Designing a minibinder against TrmO

The target was the tRNA (N6-threonylcarbamoyladenosine(37)-N6)-methyltransferase TrmO from a Candidatus Lokiarchaeota archaeon.

Target sequence: MLHISNTDSHFSNSIVFDEIGYVKNNFKSPTDALELRKYESLLIIYPEFEEGLQKIEENEYLQILFNFHKESNSQLKDSTYNGKLRGIFSSRCCKRPNKIGLTTVKLLARDGRVLRVKGLDALDGSPVLDIKPLCGILDGKFDF

Starting minibinder: MYRWELQDGDGKVLSSVEAESKDITAEVIDQLFDNFWEKYGEGSEAAKLMEGLSIRLVKSEAKR

This is the structural model for those sequences.
């Protein structure tokens, strides 16, 4: 554990993720997330990850982690629906430090390494970082 | 040669690509969409045409 000087504003370590696939749809330019979610997208999974899709069809809903690859700006505060300012981590805005998107989608079909989904708010070409099933125990309401 | 088709939910062929491999690749997928966009444009109107889409390998005629 390193000591950070009194004048040091940031000490950063990079984390590198390998994309497992990419998004294909009809929206190449920045588009409102609610509009994007109205339409279908394909998730094109690279061949080296195909075995990870075994039994994925048993899930009606998936959580897609992806990169907002066309967003270059970051901000630590964001305006909400009603204009109320809040911190970026209390928001789903794409202008966030690591540009990680997380969206629950409906799985419509699988054809080999191609998944057809609805509800994704990613642009065409967005890297897919991971896919998880929507799990009631993990993603439901909890009483801790 | 192999022929790949982008089809809508009713089976209408929206675009096609010929390729040397029977394996679907990013290059084939990208070209199928590029060919479609050239004819129909992109955005929400294009997305409506693509509802229920599939990418299908069809047998190519061996005429050369």

Every structure and every effect on binding described here was computed, not measured in an experiment.

The first mutant changed Trp37 to Arg, in the binder's first helix. Computed binding went up sharply, and this became the running best. Tryptophan had hydrogen-bonded to the target's Asn26 and rested against its Lys28. Arginine did both, and added a hydrogen bond to the target's Asn25 backbone and a salt bridge to its Asp124. These gains apparently outweighed the cost of placing a positive charge near the target's Lys24 and Lys28. Binder Phe36, Gly41 and Gly43 also formed new contacts with the target's Asn26, although binder Glu42 lost its salt bridge to Lys28.

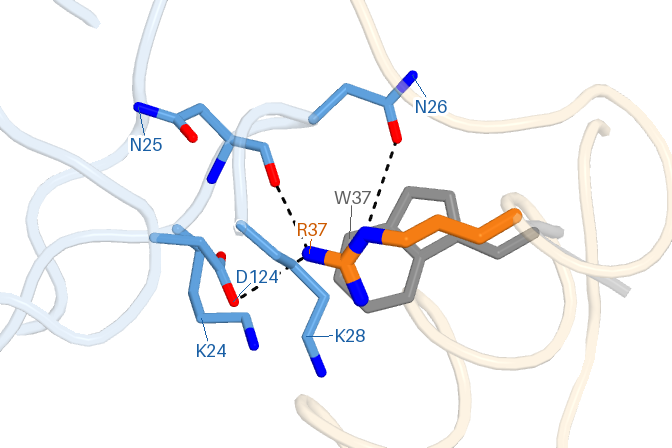
Trp37 to Arg near target Lys24, Asn25, Asn26, Lys28 and Asp124, with the old side chain gray, the new one orange and target residues blue. Each close-up shows one of several predicted models, with close polar atoms joined by dashes; only those that persist from model to model count as bonds in the text.

The next mutant combined Asp30 to Trp, in the first helix, with Glu42 to His, in the loop after it. It was predicted to bind far worse. Asp30 had formed a salt bridge with the target's Lys24, and Glu42 had lain against its Lys28. Removing acids beside these lysines could have been costly, but the mutant could not be placed reliably on the target, so its contacts were unknown and neither edit could be singled out.

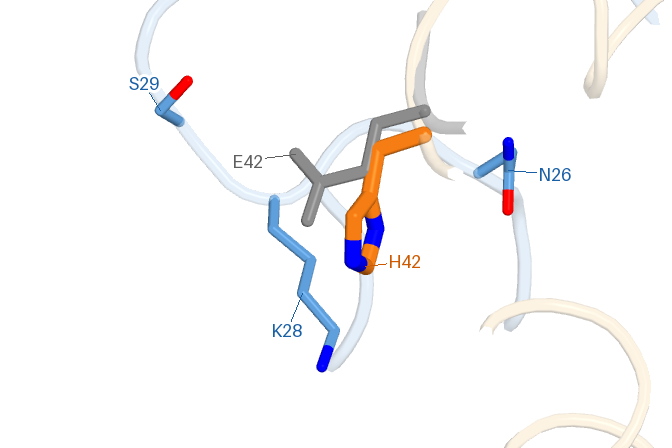
Glu42 to His, with target Asn26, Lys28 and Ser29.

Gly43 to Leu and Ser44 to Ile, where that loop enters the second helix, were together strongly disfavored by the calculation. The glycine backbone had hydrogen-bonded to the target's Asn26, while the serine had touched the target's Phe27 and Tyr39 and hydrogen-bonded to its Glu35. Again no trustworthy binding geometry emerged. Branched hydrocarbon side chains may have crowded this close approach, and isoleucine had no hydroxyl to offer Glu35.

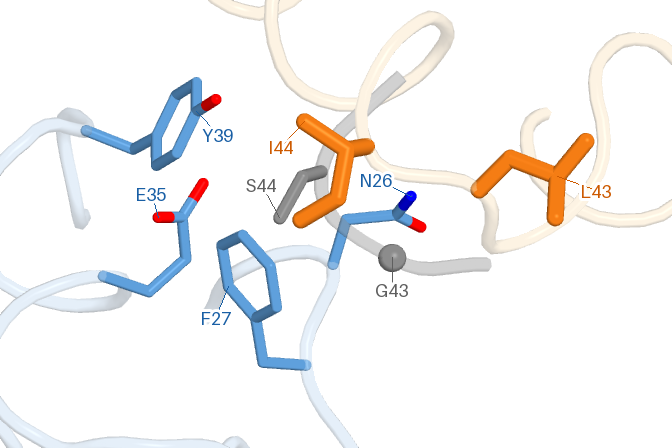
Gly43 to Leu and Ser44 to Ile, with target Asn26, Phe27, Glu35 and Tyr39.

With Met50 to Ser, in the second helix, computed binding went down. Methionine had leaned on the target's Asn26, and serine hydrogen-bonded to it instead. However, binder Gly41 and Gly43 each lost a backbone hydrogen bond to that asparagine, and binder Ser44 left the target's Phe27. The longer side chain may have helped hold these neighbors in place, which a new polar contact did not make up for.

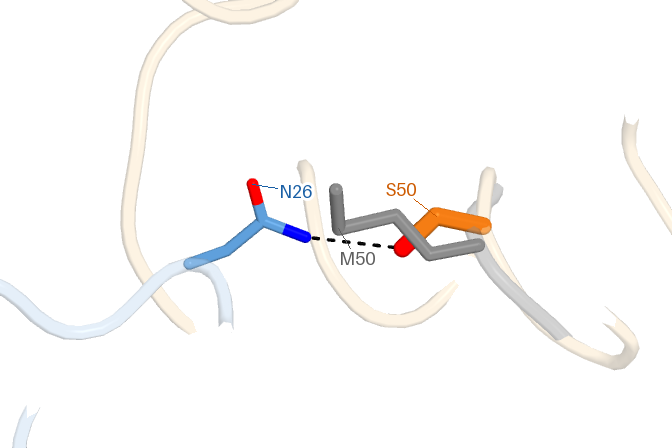
Met50 to Ser, with target Asn26.

A mutant pairing Ile29 to Met, in the first helix, with Leu53 to Phe, in the loop after the second helix, underperformed badly in silico. Methionine kept isoleucine's contacts with the target's Lys24 and Ile44. Phenylalanine kept leucine's contact with the target's Leu42, spread onto its Glu40, Ser41 and Arg116, and made a backbone hydrogen bond to Arg116. Apart from binder Ser44 again leaving the target's Phe27, the contacts offered little explanation for the decline.

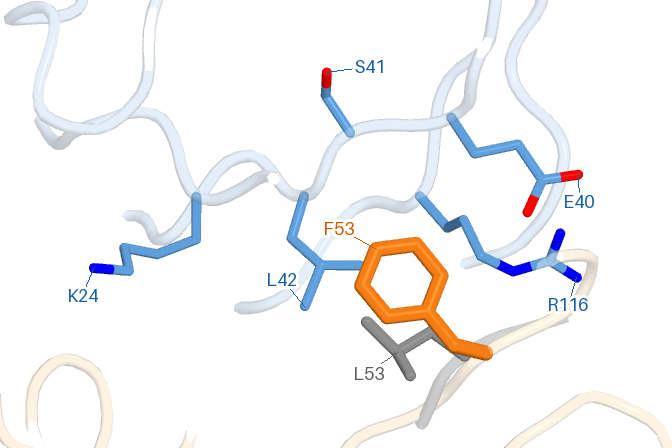
Leu53 to Phe, with target Glu40, Ser41, Leu42 and Arg116.

Arg37 to Tyr, together with Ala46 to His in the second helix, was predicted to be very harmful. Tyrosine still hydrogen-bonded to the target's Asn25 backbone, but met its Asp124 with a neutral hydrogen bond in place of the salt bridge. Residue 46, which had only grazed the target's Asn26, now made a backbone hydrogen bond to it, while binder Phe36 and Gly41 lost their contacts there. The missing charge pair was a plausible cause, though the histidine might also have contributed.

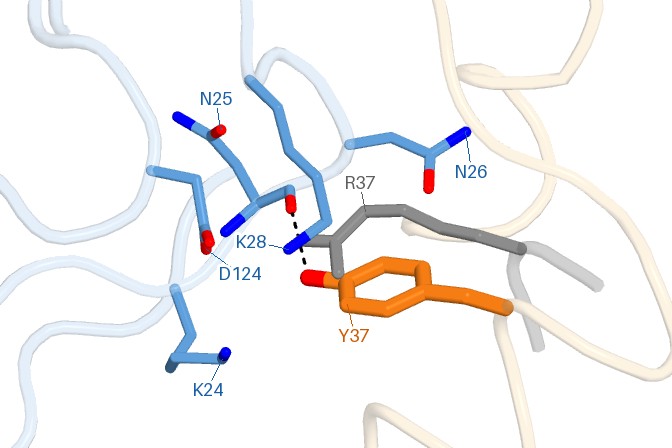
Arg37 to Tyr, with target Asn25, Asn26, Lys28 and Asp124.

When Arg37 to His was tried alone, computed binding fell steeply. Histidine touched and hydrogen-bonded to the target's Asn26 but did not engage its Asn25 backbone or Asp124. Binder Phe36 and Gly41 again let go of Asn26, and a restored salt bridge between binder Glu42 and the target's Lys28 did not compensate. Being shorter and mostly uncharged, histidine probably lacked both the reach and the charge that suited this site.

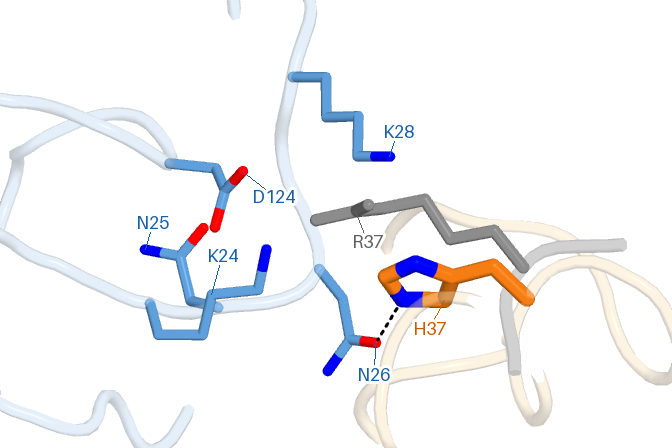
Arg37 to His, with target Asn25, Asn26, Lys28 and Asp124.

Asp30 to Tyr was also predicted to bind much worse. The new ring lay against the target's Tyr22, but the salt bridge to its Lys24 was gone. Another salt bridge appeared, between binder Arg56 and the target's Asp111, without rescuing the design. This single edit suggested that pairing with Lys24 was worth more than an aromatic contact, consistent with the earlier mutant containing Trp30.

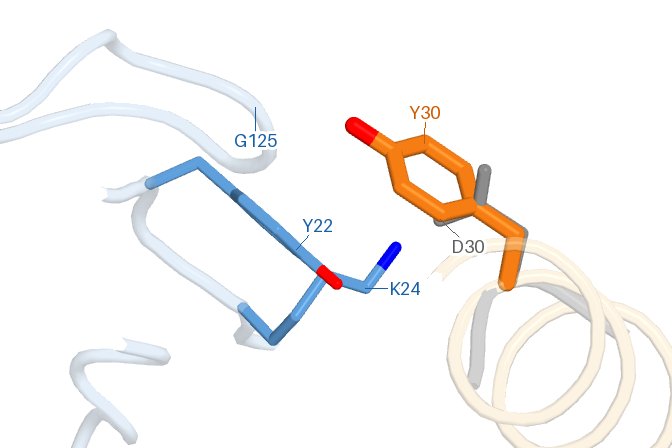
Asp30 to Tyr, with target Tyr22 and Lys24.

Ala26 to Asp, in the first helix, was combined with Glu51 to Gln, just after the second. This mutant outperformed the running best in silico and replaced it. Alanine had hardly reached the target's Tyr22, whereas aspartate sat against it, hydrogen-bonded to it and formed a salt bridge with the target's Arg113. Residue 51 only brushed the target's Glu40 before and after, although glutamine removed a negative charge near that acid. The new contacts pointed toward Asp26, but the pairing left the credit unresolved.

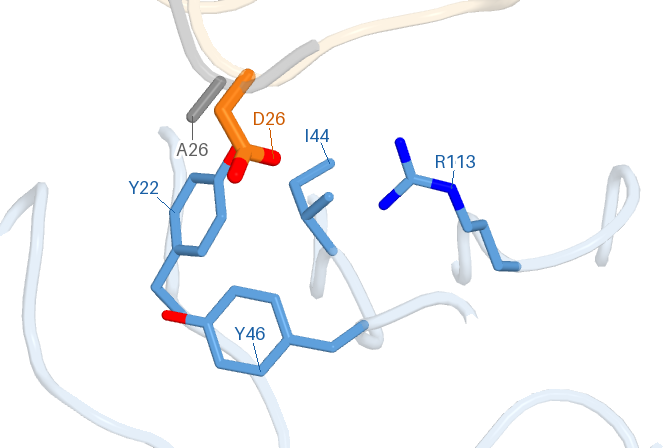
Ala26 to Asp, with target Tyr22 and Arg113.

On this new background, the calculation strongly disfavored Arg37 to Met. Methionine preserved the nonpolar contacts with the target's Asn26 and Lys28 and removed the like charge near the target's lysines. It gave up the bonds to the target's Asn25 backbone and Asp124, however, and binder Phe36 and Gly41 lost their hold on Asn26. A long flexible chain thus seemed insufficient without arginine's charged, hydrogen-bonding tip.

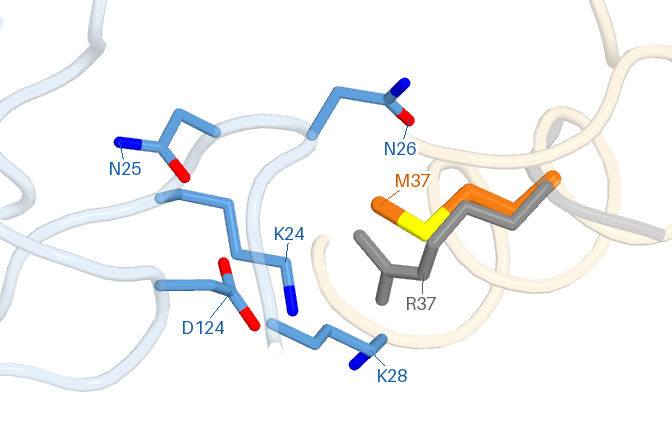
Arg37 to Met, with target Asn25, Asn26, Lys28 and Asp124.

Gln51 to Ser was predicted to be harmless, leaving computed binding about level, and Gln51 was retained. Both side chains only skimmed the target's Glu40, so this position appeared to contribute little directly. Binder Ser44 lost contact with the target's Phe27 here too, which suggested that this loss alone could not explain the declines in other mutants.

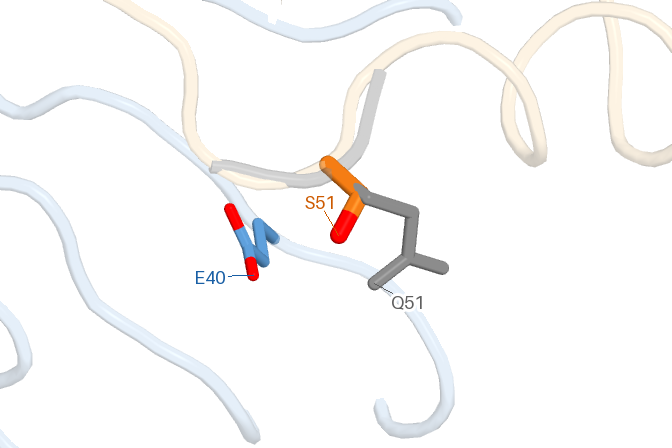
Gln51 to Ser, with target Glu40.

Asp26 to Val with Arg37 to Ser sent computed binding far down. Valine still touched the target's Tyr22 but had no side-chain group to bond with it or with Arg113. Serine hydrogen-bonded to the target's Asn26 but fell short of its Asn25 and Asp124. Binder Asp34 gained a salt bridge to the target's Lys28, yet both edited positions had lost their charge partners, and either loss could have mattered.

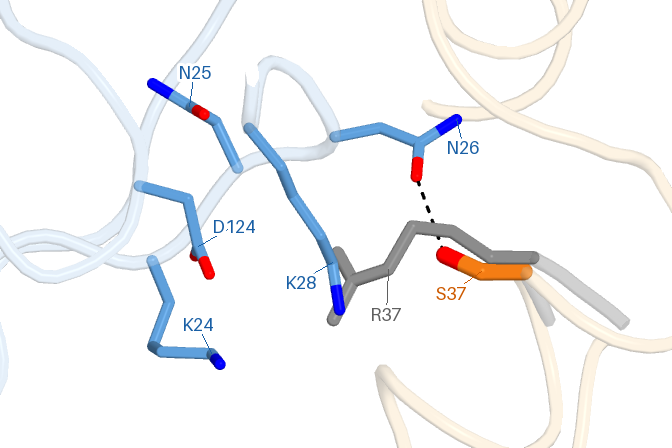
Arg37 to Ser, with target Asn25, Asn26, Lys28 and Asp124.

The mutant carrying Asp30 to Asn and Ala46 to Val underperformed by a wide margin in silico. Asparagine, nearly the same shape as aspartate, turned the salt bridge with the target's Lys24 into a neutral hydrogen bond. Valine, like alanine, scarcely met the target's Asn26, though binder Gly43 lost a hydrogen bond there. A need for negative charge at position 30 would fit every substitution tried there, but an effect of the valine could not be excluded.

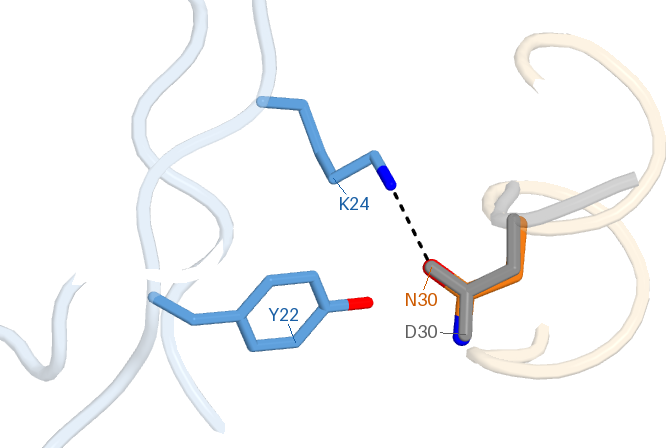
Asp30 to Asn, with target Tyr22 and Lys24.

Phe33 to Leu, in the first helix, was predicted to be highly harmful. The phenyl ring had spanned the target's Lys24, Asn25 and Leu42, while leucine reached only Lys24. Since both side chains are hydrophobic, the difference probably lay in size and shape, with the broad ring covering surface that leucine left open.

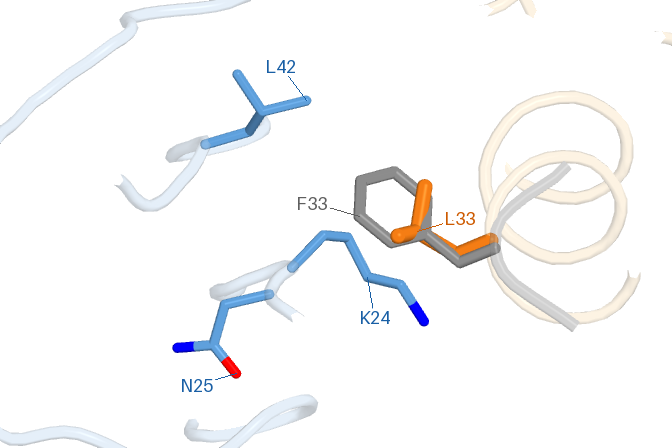
Phe33 to Leu, with target Lys24, Asn25 and Leu42.

Together, Asp26 to Phe and Gly43 to Asn were heavily disfavored by the calculation. Phenylalanine lay across the target's Tyr22, Ile44 and Tyr46 but forfeited the polar bonds to Tyr22 and Arg113, and binder Ile24 lost its backbone hydrogen bond to that arginine. Residue 43 kept only part of its backbone bonding to the target's Asn26, and binder Ser44 came away from the target's Phe27 and Tyr39. Both regions were disturbed, so the cost could not be assigned to one edit.

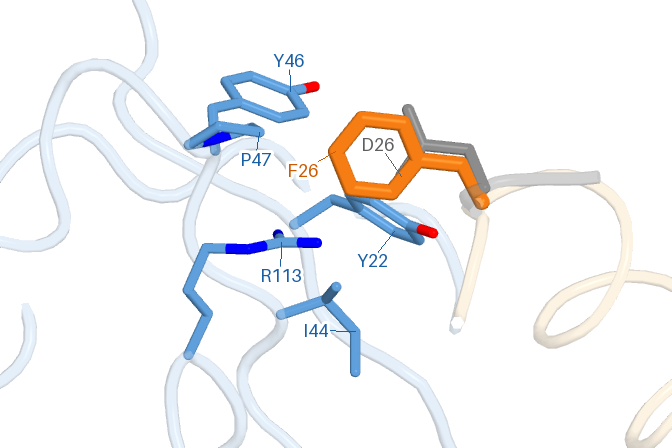
Asp26 to Phe, with target Tyr22, Ile44, Tyr46 and Arg113.

Ile29 to Phe, paired with Ala47 to Leu in the second helix, was predicted to bind far worse. Isoleucine had fitted against the target's Lys24 and Ile44, and alanine against its Phe27 and Tyr39. Both edits added bulk where the surfaces already met, so crowding was possible, but the modelled complex was too uncertain to confirm it.

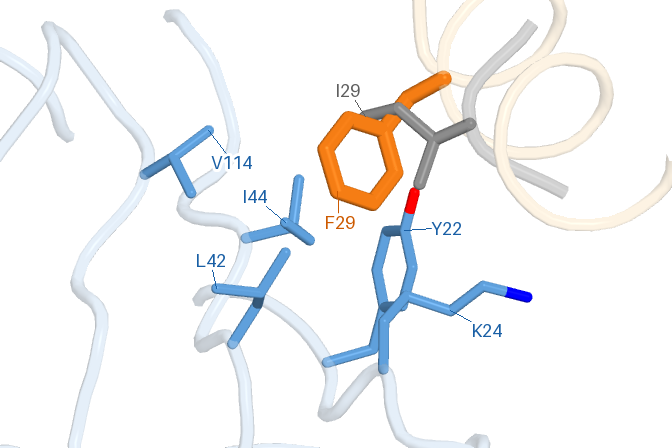
Ile29 to Phe, with target Tyr22, Lys24, Leu42 and Ile44.

With Leu53 to Met, computed binding went up, and this mutant became the running best. Methionine kept the contact with the target's Leu42 and the backbone hydrogen bond to its Arg116, and extended onto its Glu40 and Ser41. The unbranched, flexible side chain probably followed this stretch of target strand more closely than leucine could.

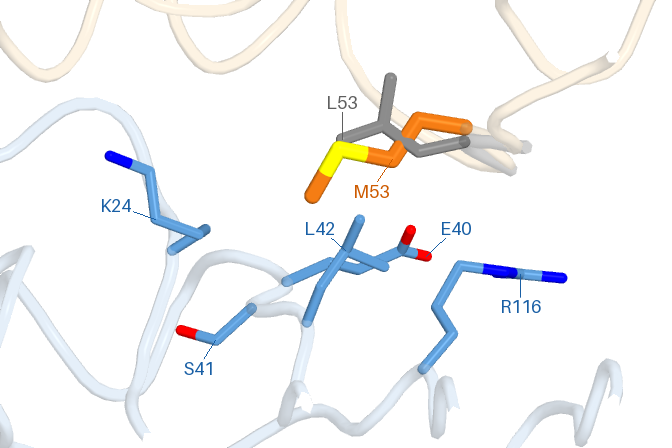
Leu53 to Met, with target Glu40, Ser41, Leu42 and Arg116.

Gly43 to His with Met53 to Phe greatly underperformed in silico. Residue 43 lost its backbone hydrogen bonds to the target's Asn26, and neighboring binder Glu42 lost hydrogen bonds to the target's Lys28 backbone and Ser29. Phenylalanine touched the target's Glu40, Leu42 and Arg116 but not its Ser41. The disrupted loop seemed the likelier cause, although Phe53 had appeared in an earlier disfavored pair and was never tested alone.

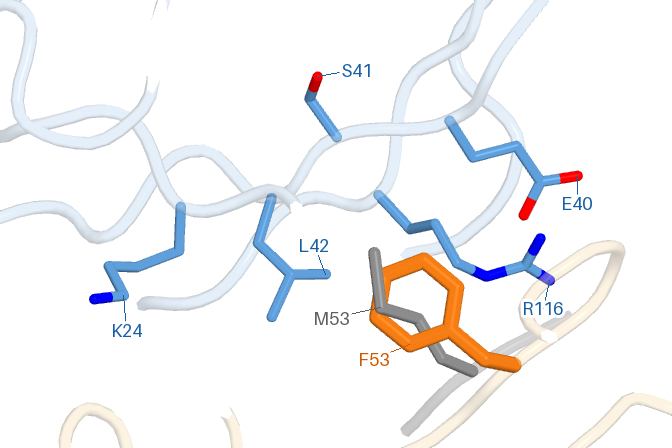
Met53 to Phe, with target Glu40, Ser41, Leu42 and Arg116.

The best design overall was therefore the Leu53 to Met mutant, which also carried Trp37 to Arg, Ala26 to Asp and Glu51 to Gln. It had a confidently modelled interface and was predicted to bind far better than the start.

Final sequence: MYRWELQDGDGKVLSSVEAESKDITDEVIDQLFDNFREKYGEGSEAAKLMQGMSIRLVKSEAKR

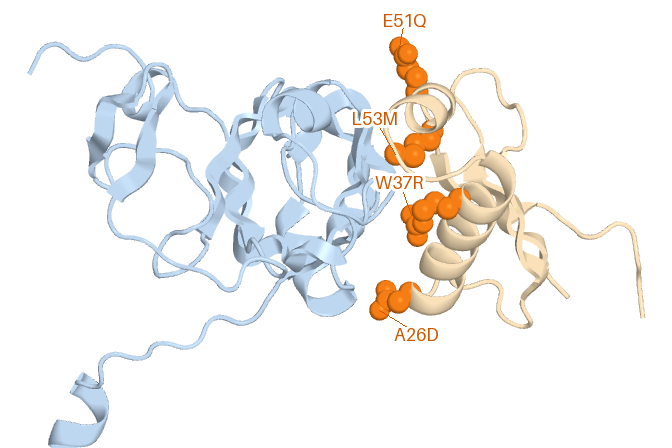
The final complex, with the target pale blue, the binder pale orange and the side chains that differ from the start as orange spheres.

Overall, the predictions favored a first helix that answered the target's charges. Arg37 reached the target's Asp124 and Asn25 backbone, and every alternative tried there was disfavored. Asp30 paired with the target's Lys24. Asp26, never tested alone, hydrogen-bonded to the target's Tyr22, though its salt bridge to Arg113 was absent from the final model. Among these polar residues, the ring of Phe33 and the branched chain of Ile29 covered the target's Lys24, Leu42 and Ile44.

Beyond that helix, the calculation favored a flexible Met53 over the target's Leu42, Met50 against its Asn26, and tolerated either glutamine or serine at position 51. Small residues also seemed preferred at Gly43, Ser44 and Ala47, close to the target's Asn26, Phe27 and Tyr39, although that evidence came from paired edits. The changes to avoid, by these predictions, were neutralizing Arg37 or Asp30, shrinking Phe33 or Met50, and adding bulk around Gly43.